The target is a ubiquitin-like domain-containing protein from Holdemania, and the sequence shown may be a single domain of it. Its binding site combines a helix, a neighboring strand and nearby loops, with acidic side chains around a hydrophobic patch.

Target sequence: MGKEVLLCFELVCSGARFECSVDPALSLQEIVEGLQEMCPAEIREEFDLSQPLILCDAQEHKILDEQKTAAQLRLDDGFKILIY

Starting nanobody (VHH) sequence: EVQLVESGGGLVQAGGSLRLFCAASGFTDSIKIMAWLRQAPGKRREWVAYINRRGTTRYADSVRDRFTISRDNAKNTVSLQMNSLKPEDTAIYFCAAIVYFNTLNYRNPERYDHWGQGTQVTVSS

Predicted starting complex, target first:
């Protein structure tokens, strides 16, 4: 079927970490929307999920462009993303 | 439990149009993704289009610019407008939903956990 990319997420406030496989054709906006709907336990306890999540490149500490796909942003397996 | 019922299939000439409808009932608040998939004779089911709760849509390359997926949240219905139909669009079309997430992959038919019975679309040349 389609490829998946395993992304690593870290919540900045708590330091909690989790992983999620995503279709690299999804835009960052779709990834945020999906995480909000999936509501992982790590996020549910820390955030009001009626509000948008902010995803940042952990290495550069820059907000990832929501209009680009994971493939366009070159998010490879193990890519580390901070959630604010 | 979520139940999905398709309608609107039929026979149409190449170049024509057809609109499919999918009515969702039951615990519809649990539905995260709605989609249309299709299965041509002798082929595996393939994803056609999906729509999420925010109205974000995606389309398979083979149908992009010809098909439009739409959602009416008040009526819990999803539709697929199919224009410029080709004989290769002939298939059983299924409405499907994702209720249970473990990955973010909406183009993989195996990720869909609820399915309608399907409606036949036949495009004559």
């Amino acid at each position: 079927m389609g490829k998946e990319v395993l992304l690593c997420f870290e919540l900045v406030c708590s330091g909690a970490r989790f992983e999620c496989s995503v279709d690299p054709a999804l835009s960052l906006q779709e990834i945020v929307e999906g995480l909000q709907e999936m509501c992982p336990a790590e996020i549910r306890e820390e955030f009001d999920l009626s509000q948008p999540l902010i995803l940042c490149d952990a290495q550069e500490h820059k907000i990832l462009d929501e209009q680009k796909t994971a493939a366009q942003l070159r998010l490879d397996d193990g890519f580390k993303i901070l959630i604010y | 439990e979520v139940q999905l019922v398709e309608s609107g299939g039929g026979l149409v000439q190449a170049g024509g149009s057809l609109r499919l409808f999918c009515a969702a009932s039951g615990f519809t608040d649990s539905i995260k993704i709605m989609a249309w998939l299709r299965q041509a004779p002798g082929k595996r089911r393939e994803w056609v289009a999906y729509i999420n709760r925010r109205g974000t849509t995606r389309y398979a390359d083979s149908v992009r610019d010809r098909f439009t997926i739409s959602r009416d949240n008040a009526k819990n219905t999803v539709s697929l407008q199919m224009n410029s139909l080709k004989p290769e669009d002939t298939a059983i079309y299924f409405c499907a939903a994702i209720v249970y997430f473990n990955t973010l992959n909406y183009r993989n038919p195996e990720r869909y956990d609820h399915w309608g019975q399907g409606t036949q679309v036949t495009v004559s040349s």

All structures and binding effects here are computed, and none has been checked by experiment. Residues are numbered sequentially along each chain, not by an antibody scheme. Every mutation is in the binder, and each mutant is built on and compared with the baseline, the best design so far.

## R107Y

Binder Arg107, in CDR3, forms a salt bridge with target Asp23. What happens with R107Y?

Result: Predicted affinity falls sharply, and the mutant cannot be placed reliably on the target. Tyrosine has no positive charge to pair with the aspartate, a likely reason. The starting design remains the baseline.

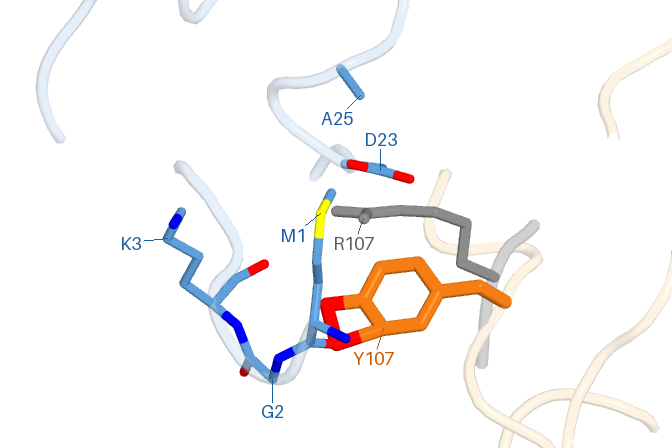
R107Y is shown near target Asp23 and Ala25, with the old side chain gray, the new one orange and target residues blue. Each close-up shows one of several predicted models, with close polar atoms joined by dashes; the text goes by what most predictions agree on, which may be fewer bonds.

## T56Y

In CDR2, binder Thr56 rests against target Glu30 and hydrogen-bonds to Glu33. How does T56Y fare?

Result: It underperforms badly in silico, with no dependable binding arrangement, and is dropped. The bulky ring probably cannot fit where a short side chain offers its hydroxyl to the helix.

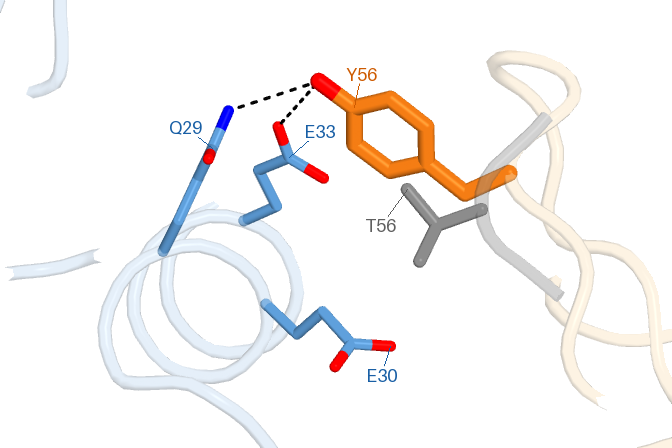
T56Y appears beside target Gln29, Glu30 and Glu33.

## N105T

Binder Asn105 hydrogen-bonds to target Glu4 and lies against Glu4 and Asp23. What does N105T do?

Result: Predicted affinity rises, making this the baseline. Thr105 gives up the hydrogen bond but touches target Val22 as well as Glu4 and Asp23, while binder Phe101 gains contact with target Gly34 and Glu37. A closer fit of CDR3 may outweigh the lost bond.

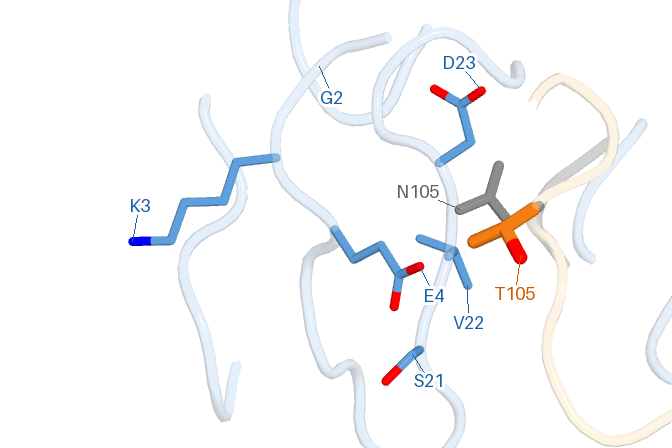
N105T is drawn with target Glu4, Val22 and Asp23.

## R58G

Binder Arg58 sits against target Ala25 and hydrogen-bonds to its backbone. What follows from R58G?

Result: The mutation is predicted to be severely damaging and is not kept. No convincing complex emerges, plausibly because glycine removes the side chain that reaches the target loop and may also loosen the binder's backbone.

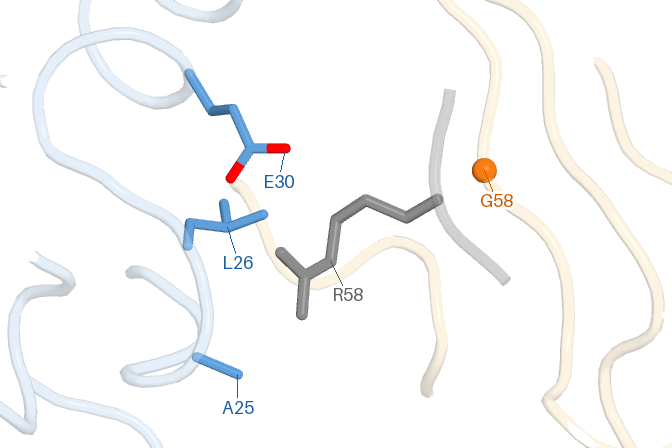
R58G is seen with target Ala25, Leu26 and Glu30.

## R54E

Binder Arg54 lies along target Glu33 and hydrogen-bonds to Gln36. What is the effect of reversing its charge with R54E?

Result: Predicted affinity drops steeply, so Arg54 stays. The mutant's placement is uncertain, but a glutamate here would probably be repelled by the target's acidic helix.

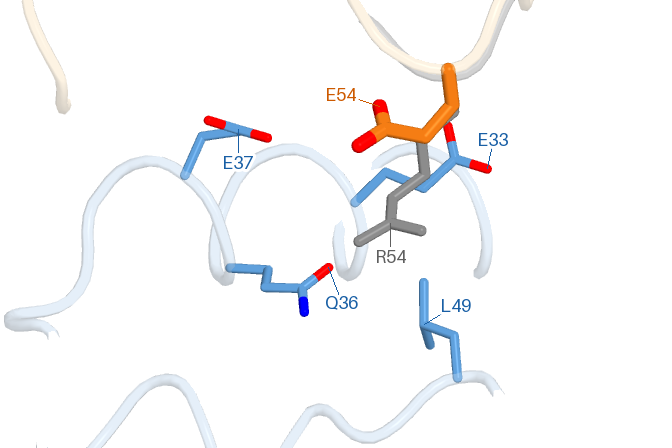
R54E is overlaid on the baseline pose near target Glu33, Gln36 and Glu37.

## Y106F

Binder Tyr106 leans on target Leu26. Does removing its hydroxyl with Y106F matter?

Result: The mutant underperforms in silico and is set aside. Phe106 makes no lasting target contact. Binder Arg58 now meets target Leu26, but binder Tyr50 and Asn52 lose their hydrogen bonds to the helix, and Thr56 loses its packing against target Glu30. The hydroxyl may help keep CDR2 and CDR3 seated together.

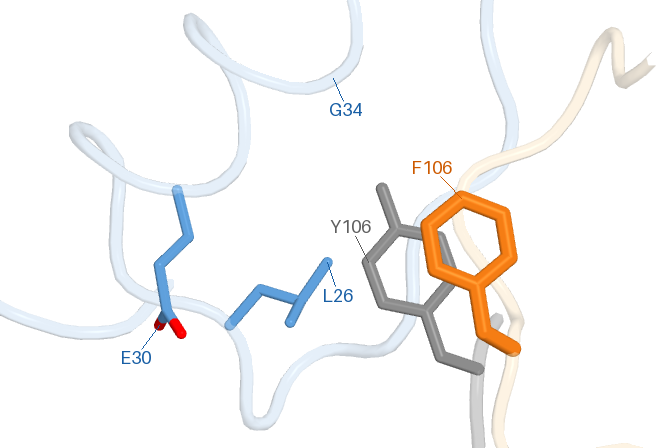
Y106F is shown with target Leu26, Glu30 and Gly34.

## L104Y

Binder Leu104 nestles among target Cys20, Val22, Ile31, Gly34, Leu35 and Met38, while its backbone hydrogen-bonds to that of Ser21 and Asp23. How does L104Y compare?

Result: It is predicted to be highly damaging, with no trustworthy docking, and Leu104 stays. The hydrophobic pocket between strand and helix seems to suit leucine better than a longer, rigid ring with a polar tip.

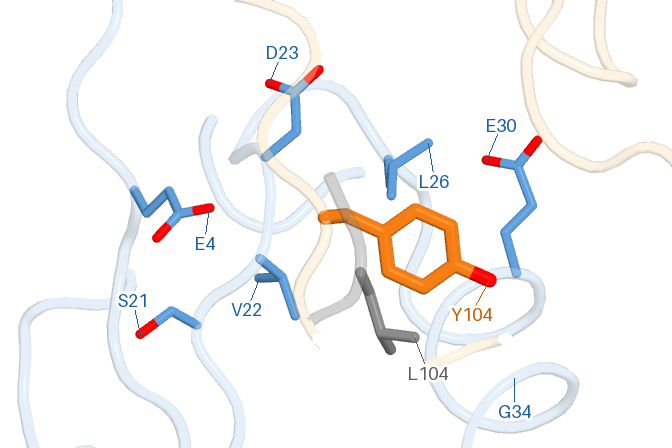
L104Y appears among target Ser21, Val22, Asp23 and Gly34.

## Y50F/N52S/T105D

Binder Tyr50 and Asn52 hydrogen-bond to target Glu30 and Glu33, respectively, and binder Thr105 touches target Glu4, Val22 and Asp23. What comes of Y50F/N52S/T105D?

Result: Predicted affinity falls far below the baseline, and the complex is poorly defined. Phe50 lacks the bonding hydroxyl, Ser52 has less reach, and Asp105 brings negative charge to an acidic spot. Any could contribute, and none is kept.

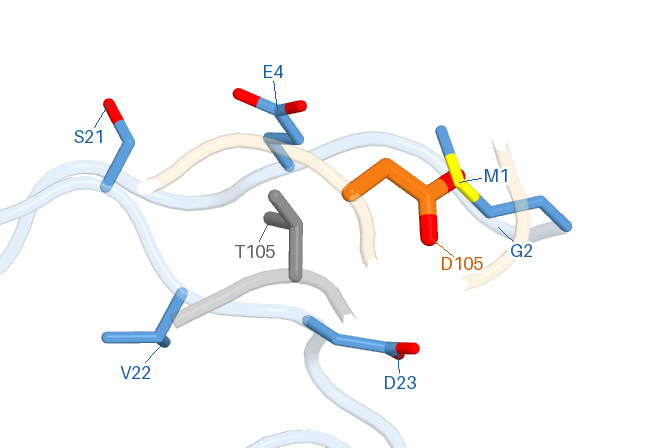
T105D is superimposed on the baseline pose beside target Glu4, Val22 and Asp23.

## N52T

Binder Asn52 donates a hydrogen bond to target Glu33. What changes with N52T?

Result: This mutant outperforms in silico and becomes the baseline, now carrying N52T/N105T. Thr52 keeps the bond and also packs against Glu33, which may explain the gain. That comes despite lost contacts from binder Lys32, Tyr50 and Tyr106 to target Glu37, Glu30 and Leu26, respectively.

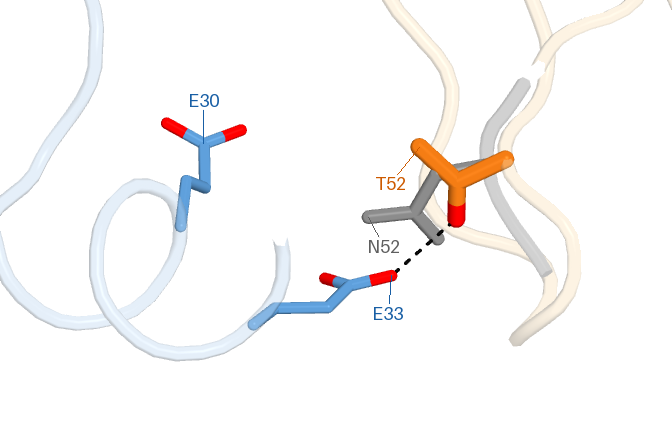
N52T is drawn beside target Glu30 and Glu33.

## T103A/Y106L/R107K

Binder Thr103 touches target Ser21, binder Tyr106 now only grazes target Gly34, and binder Arg107 pairs with target Asp23. How does T103A/Y106L/R107K perform?

Result: It underperforms by a wide margin in silico, lacks a credible bound position and is discarded. Lysine preserves the charge but not arginine's bonding geometry, and the other mutations remove hydroxyls and a ring. Their effects cannot be separated.

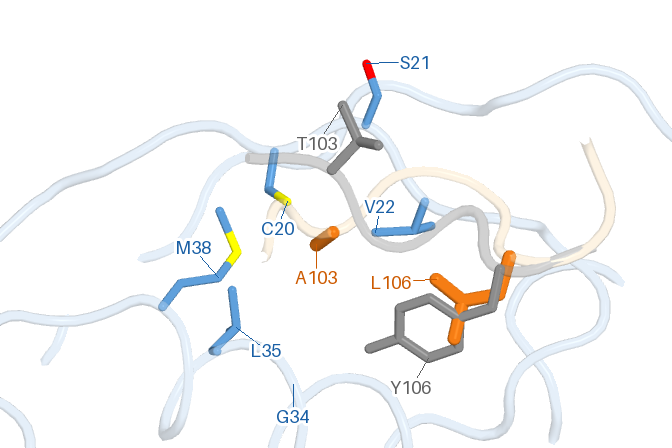
T103A and Y106L are laid over the baseline pose with target Ser21, Gly34 and Met38.

## T103S

Binder Thr103 sits against Ser21 on the target strand. What if T103S takes away its methyl group?

Result: The mutation is predicted to be tolerated, with no clear gain, so the baseline stands. Ser103 still contacts Ser21, suggesting that the methyl adds little.

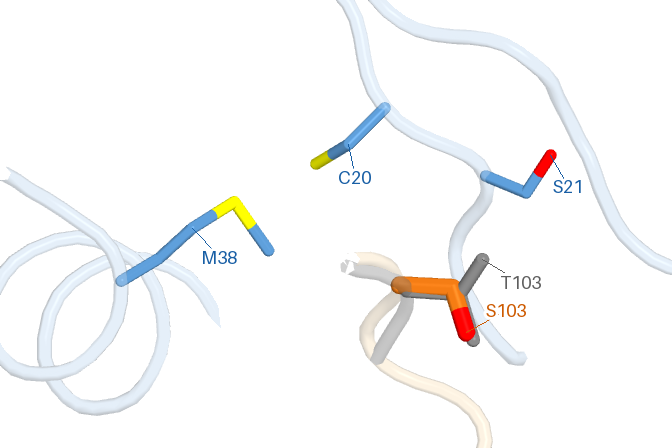
T103S is shown near target Cys20, Ser21 and Met38.

## L104E/R107W/N108W

Binder Leu104 occupies the hydrophobic pocket, Arg107 pairs with target Asp23, and binder Asn108 brushes target Met1 and Glu4. Where does L104E/R107W/N108W land?

Result: Predicted affinity plunges, no reliable complex is modeled, and the baseline holds. Burying a charge at 104 and losing the salt bridge at 107 are both plausible causes, while the part played by Trp108 is unknown.

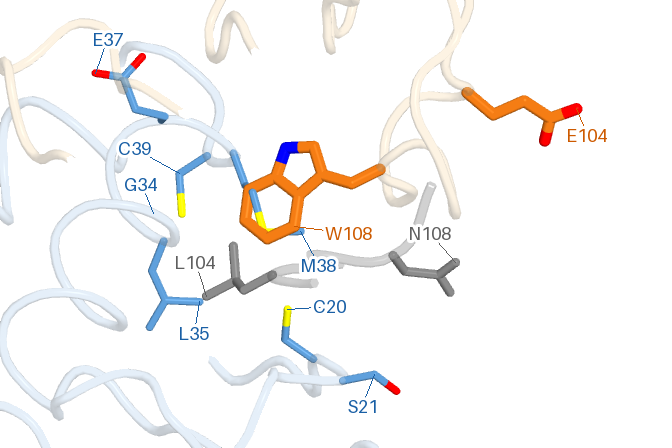
L104E and N108W are overlaid on the baseline pose with target Cys20, Leu35 and Met38.

## R58L

In this baseline, binder Arg58 bonds to the backbone of target Ala25, touches Leu26 and forms a salt bridge with Glu30. What does R58L bring?

Result: The mutation is predicted to be very damaging and is rejected, its binding mode unresolved. Leucine offers bulk but, like glycine, neither charge nor a side-chain hydrogen bond, so arginine's polar end is probably what counts.

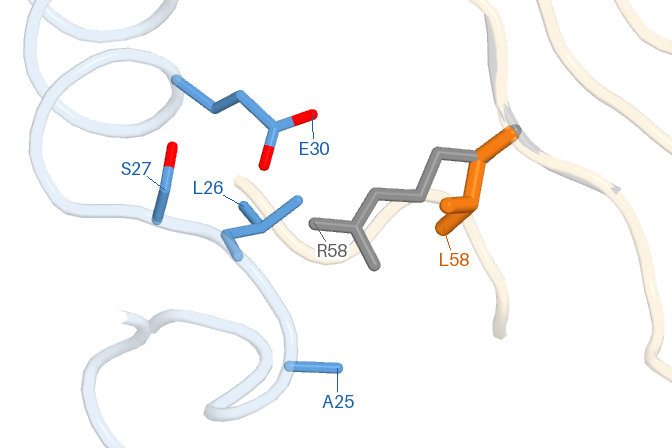
R58L is placed on the baseline pose near target Ala25, Leu26 and Glu30.

## N102K/T103S/T105N

Binder Asn102 skims target Cys20 and Met38. Binder Thr103 meets target Ser21, and binder Thr105 meets target Glu4, Val22 and Asp23. What is the net effect of N102K/T103S/T105N?

Result: Predicted affinity is essentially unchanged, and the baseline is retained. Ser103 and Asn105 both hydrogen-bond to target Glu4, while Lys102 scarcely reaches Cys20. Lost packing of binder Thr56 on target Glu30 and binder Phe101 on target Gly34 may offset the new bonds.

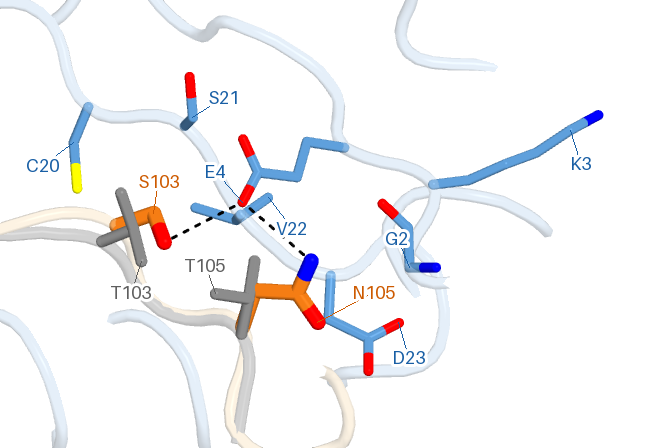
T105N and T103S appear with target Glu4, Ser21 and Asp23.

## F101L/N102E/T105N

Binder Phe101 covers target Gly34, Glu37 and Met38. Binder Asn102 lightly touches target Cys20 and Met38, and binder Thr105 contacts target Glu4, Val22 and Asp23. How does F101L/N102E/T105N fare?

Result: The combination is predicted to be advantageous and becomes the baseline. Leu101 keeps contact with Glu37 and Met38, Glu102 stays peripheral, and Asn105 regains its bond to Glu4. Binder Lys32 also returns to target Glu37. Leucine may fit the helix more comfortably, but the contacts do not clearly explain the gain, and no single mutation can be credited.

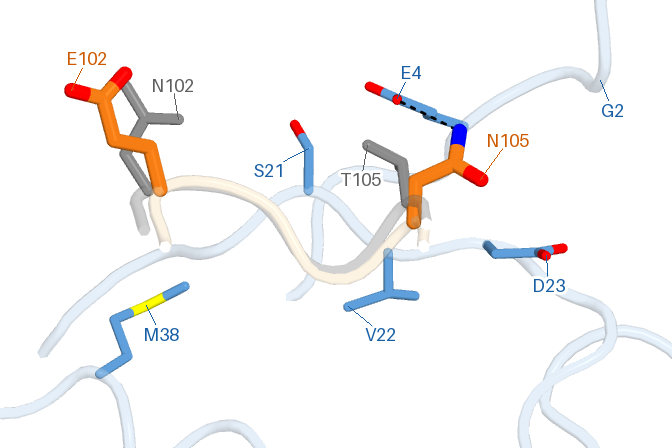
T105N and N102E are drawn with target Glu4, Asp23 and Met38.

## N105H

The restored binder Asn105 bonds to target Glu4 and rests against Glu4 and Asp23. What happens with N105H?

Result: Histidine is predicted to be tolerated but about equal, so Asn105 stays. His105 touches target Glu4, Ser21, Val22 and Asp23, and hydrogen-bonds to Ser21 and the Val22 backbone. Binder Arg54 gains a salt bridge to target Asp48. These gains may be canceled as binder Arg111 loses its salt bridge to target Glu4 and binder Leu104 loses touch with target Leu35.

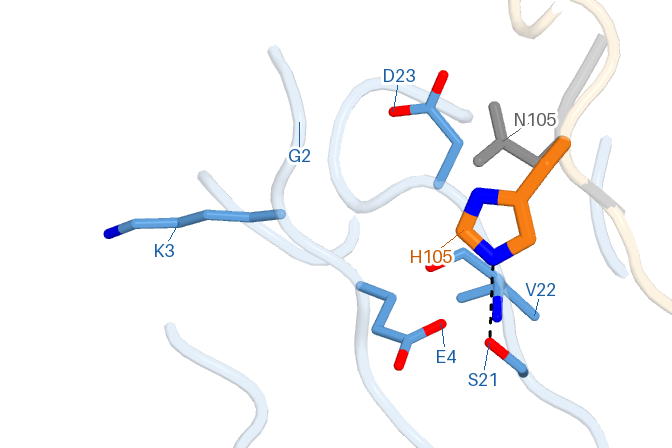
N105H is shown among target Glu4, Ser21, Val22 and Asp23.

## R58K/T103L/N108R

Binder Arg58 engages target Glu30 and the Ala25 backbone, binder Thr103 touches target Ser21, and binder Asn108 just reaches target Glu4. How does R58K/T103L/N108R compare?

Result: It underperforms in silico and is not adopted. Leu103 adds contact with Glu4, and Arg108 touches target Met1 and forms a salt bridge with Glu4. Lys58 keeps the Glu30 bridge but loses the backbone bond. That loss would fit the other results at 58, though this mutant does not isolate it.

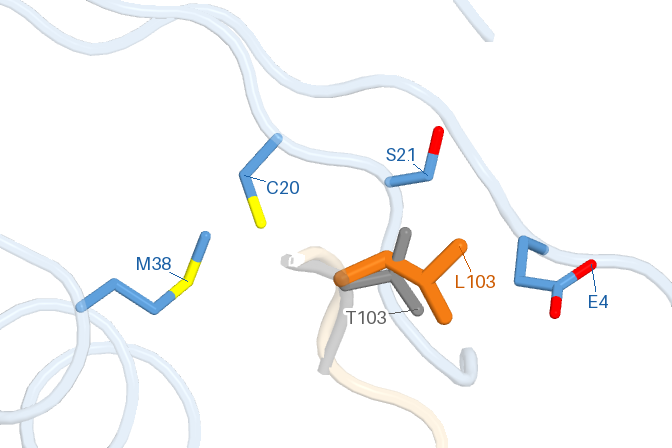
T103L is seen with target Glu4, Cys20, Ser21 and Met38.

## The final design and the target's preferences

The best design carries N52T/F101L/N102E, with position 105 back to asparagine. It far outperforms the start in silico, and its interface is modeled with confidence.

Final sequence: EVQLVESGGGLVQAGGSLRLFCAASGFTDSIKIMAWLRQAPGKRREWVAYITRRGTTRYADSVRDRFTISRDNAKNTVSLQMNSLKPEDTAIYFCAAIVYLETLNYRNPERYDHWGQGTQVTVSS

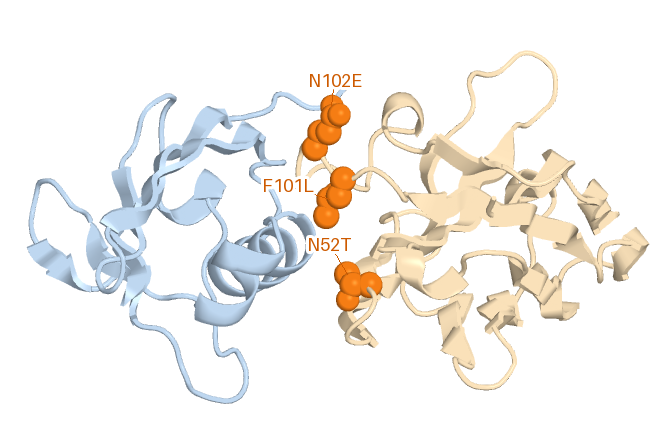
The whole final complex shows the target in pale blue and the binder in pale orange, with side chains that differ from the start as orange spheres.

The predictions favor a hydrophobic center ringed by positive and polar side chains. Binder Leu104 fills the pocket between helix and strand while pairing its backbone with the strand. Around it, binder Arg53, Arg58, Arg107 and Arg111 form salt bridges with target Glu37, Glu30, Asp23 and Glu4, respectively, and binder Arg54 bonds to target Gln36. Arginine seems especially suited to 58, where it also reaches the target backbone.

Elsewhere on the binder, the predictions favor compact threonines at 52 and 56, tyrosine at 106, and Leu101 with Glu102, a pair tested only together. There is latitude at 103, for threonine or serine, and at 105, for asparagine, threonine or histidine, depending on context. They argue against large rings at 56 or 104, negative charge in the pocket or facing the acidic rim, and giving up the arginines at 54, 58 or 107.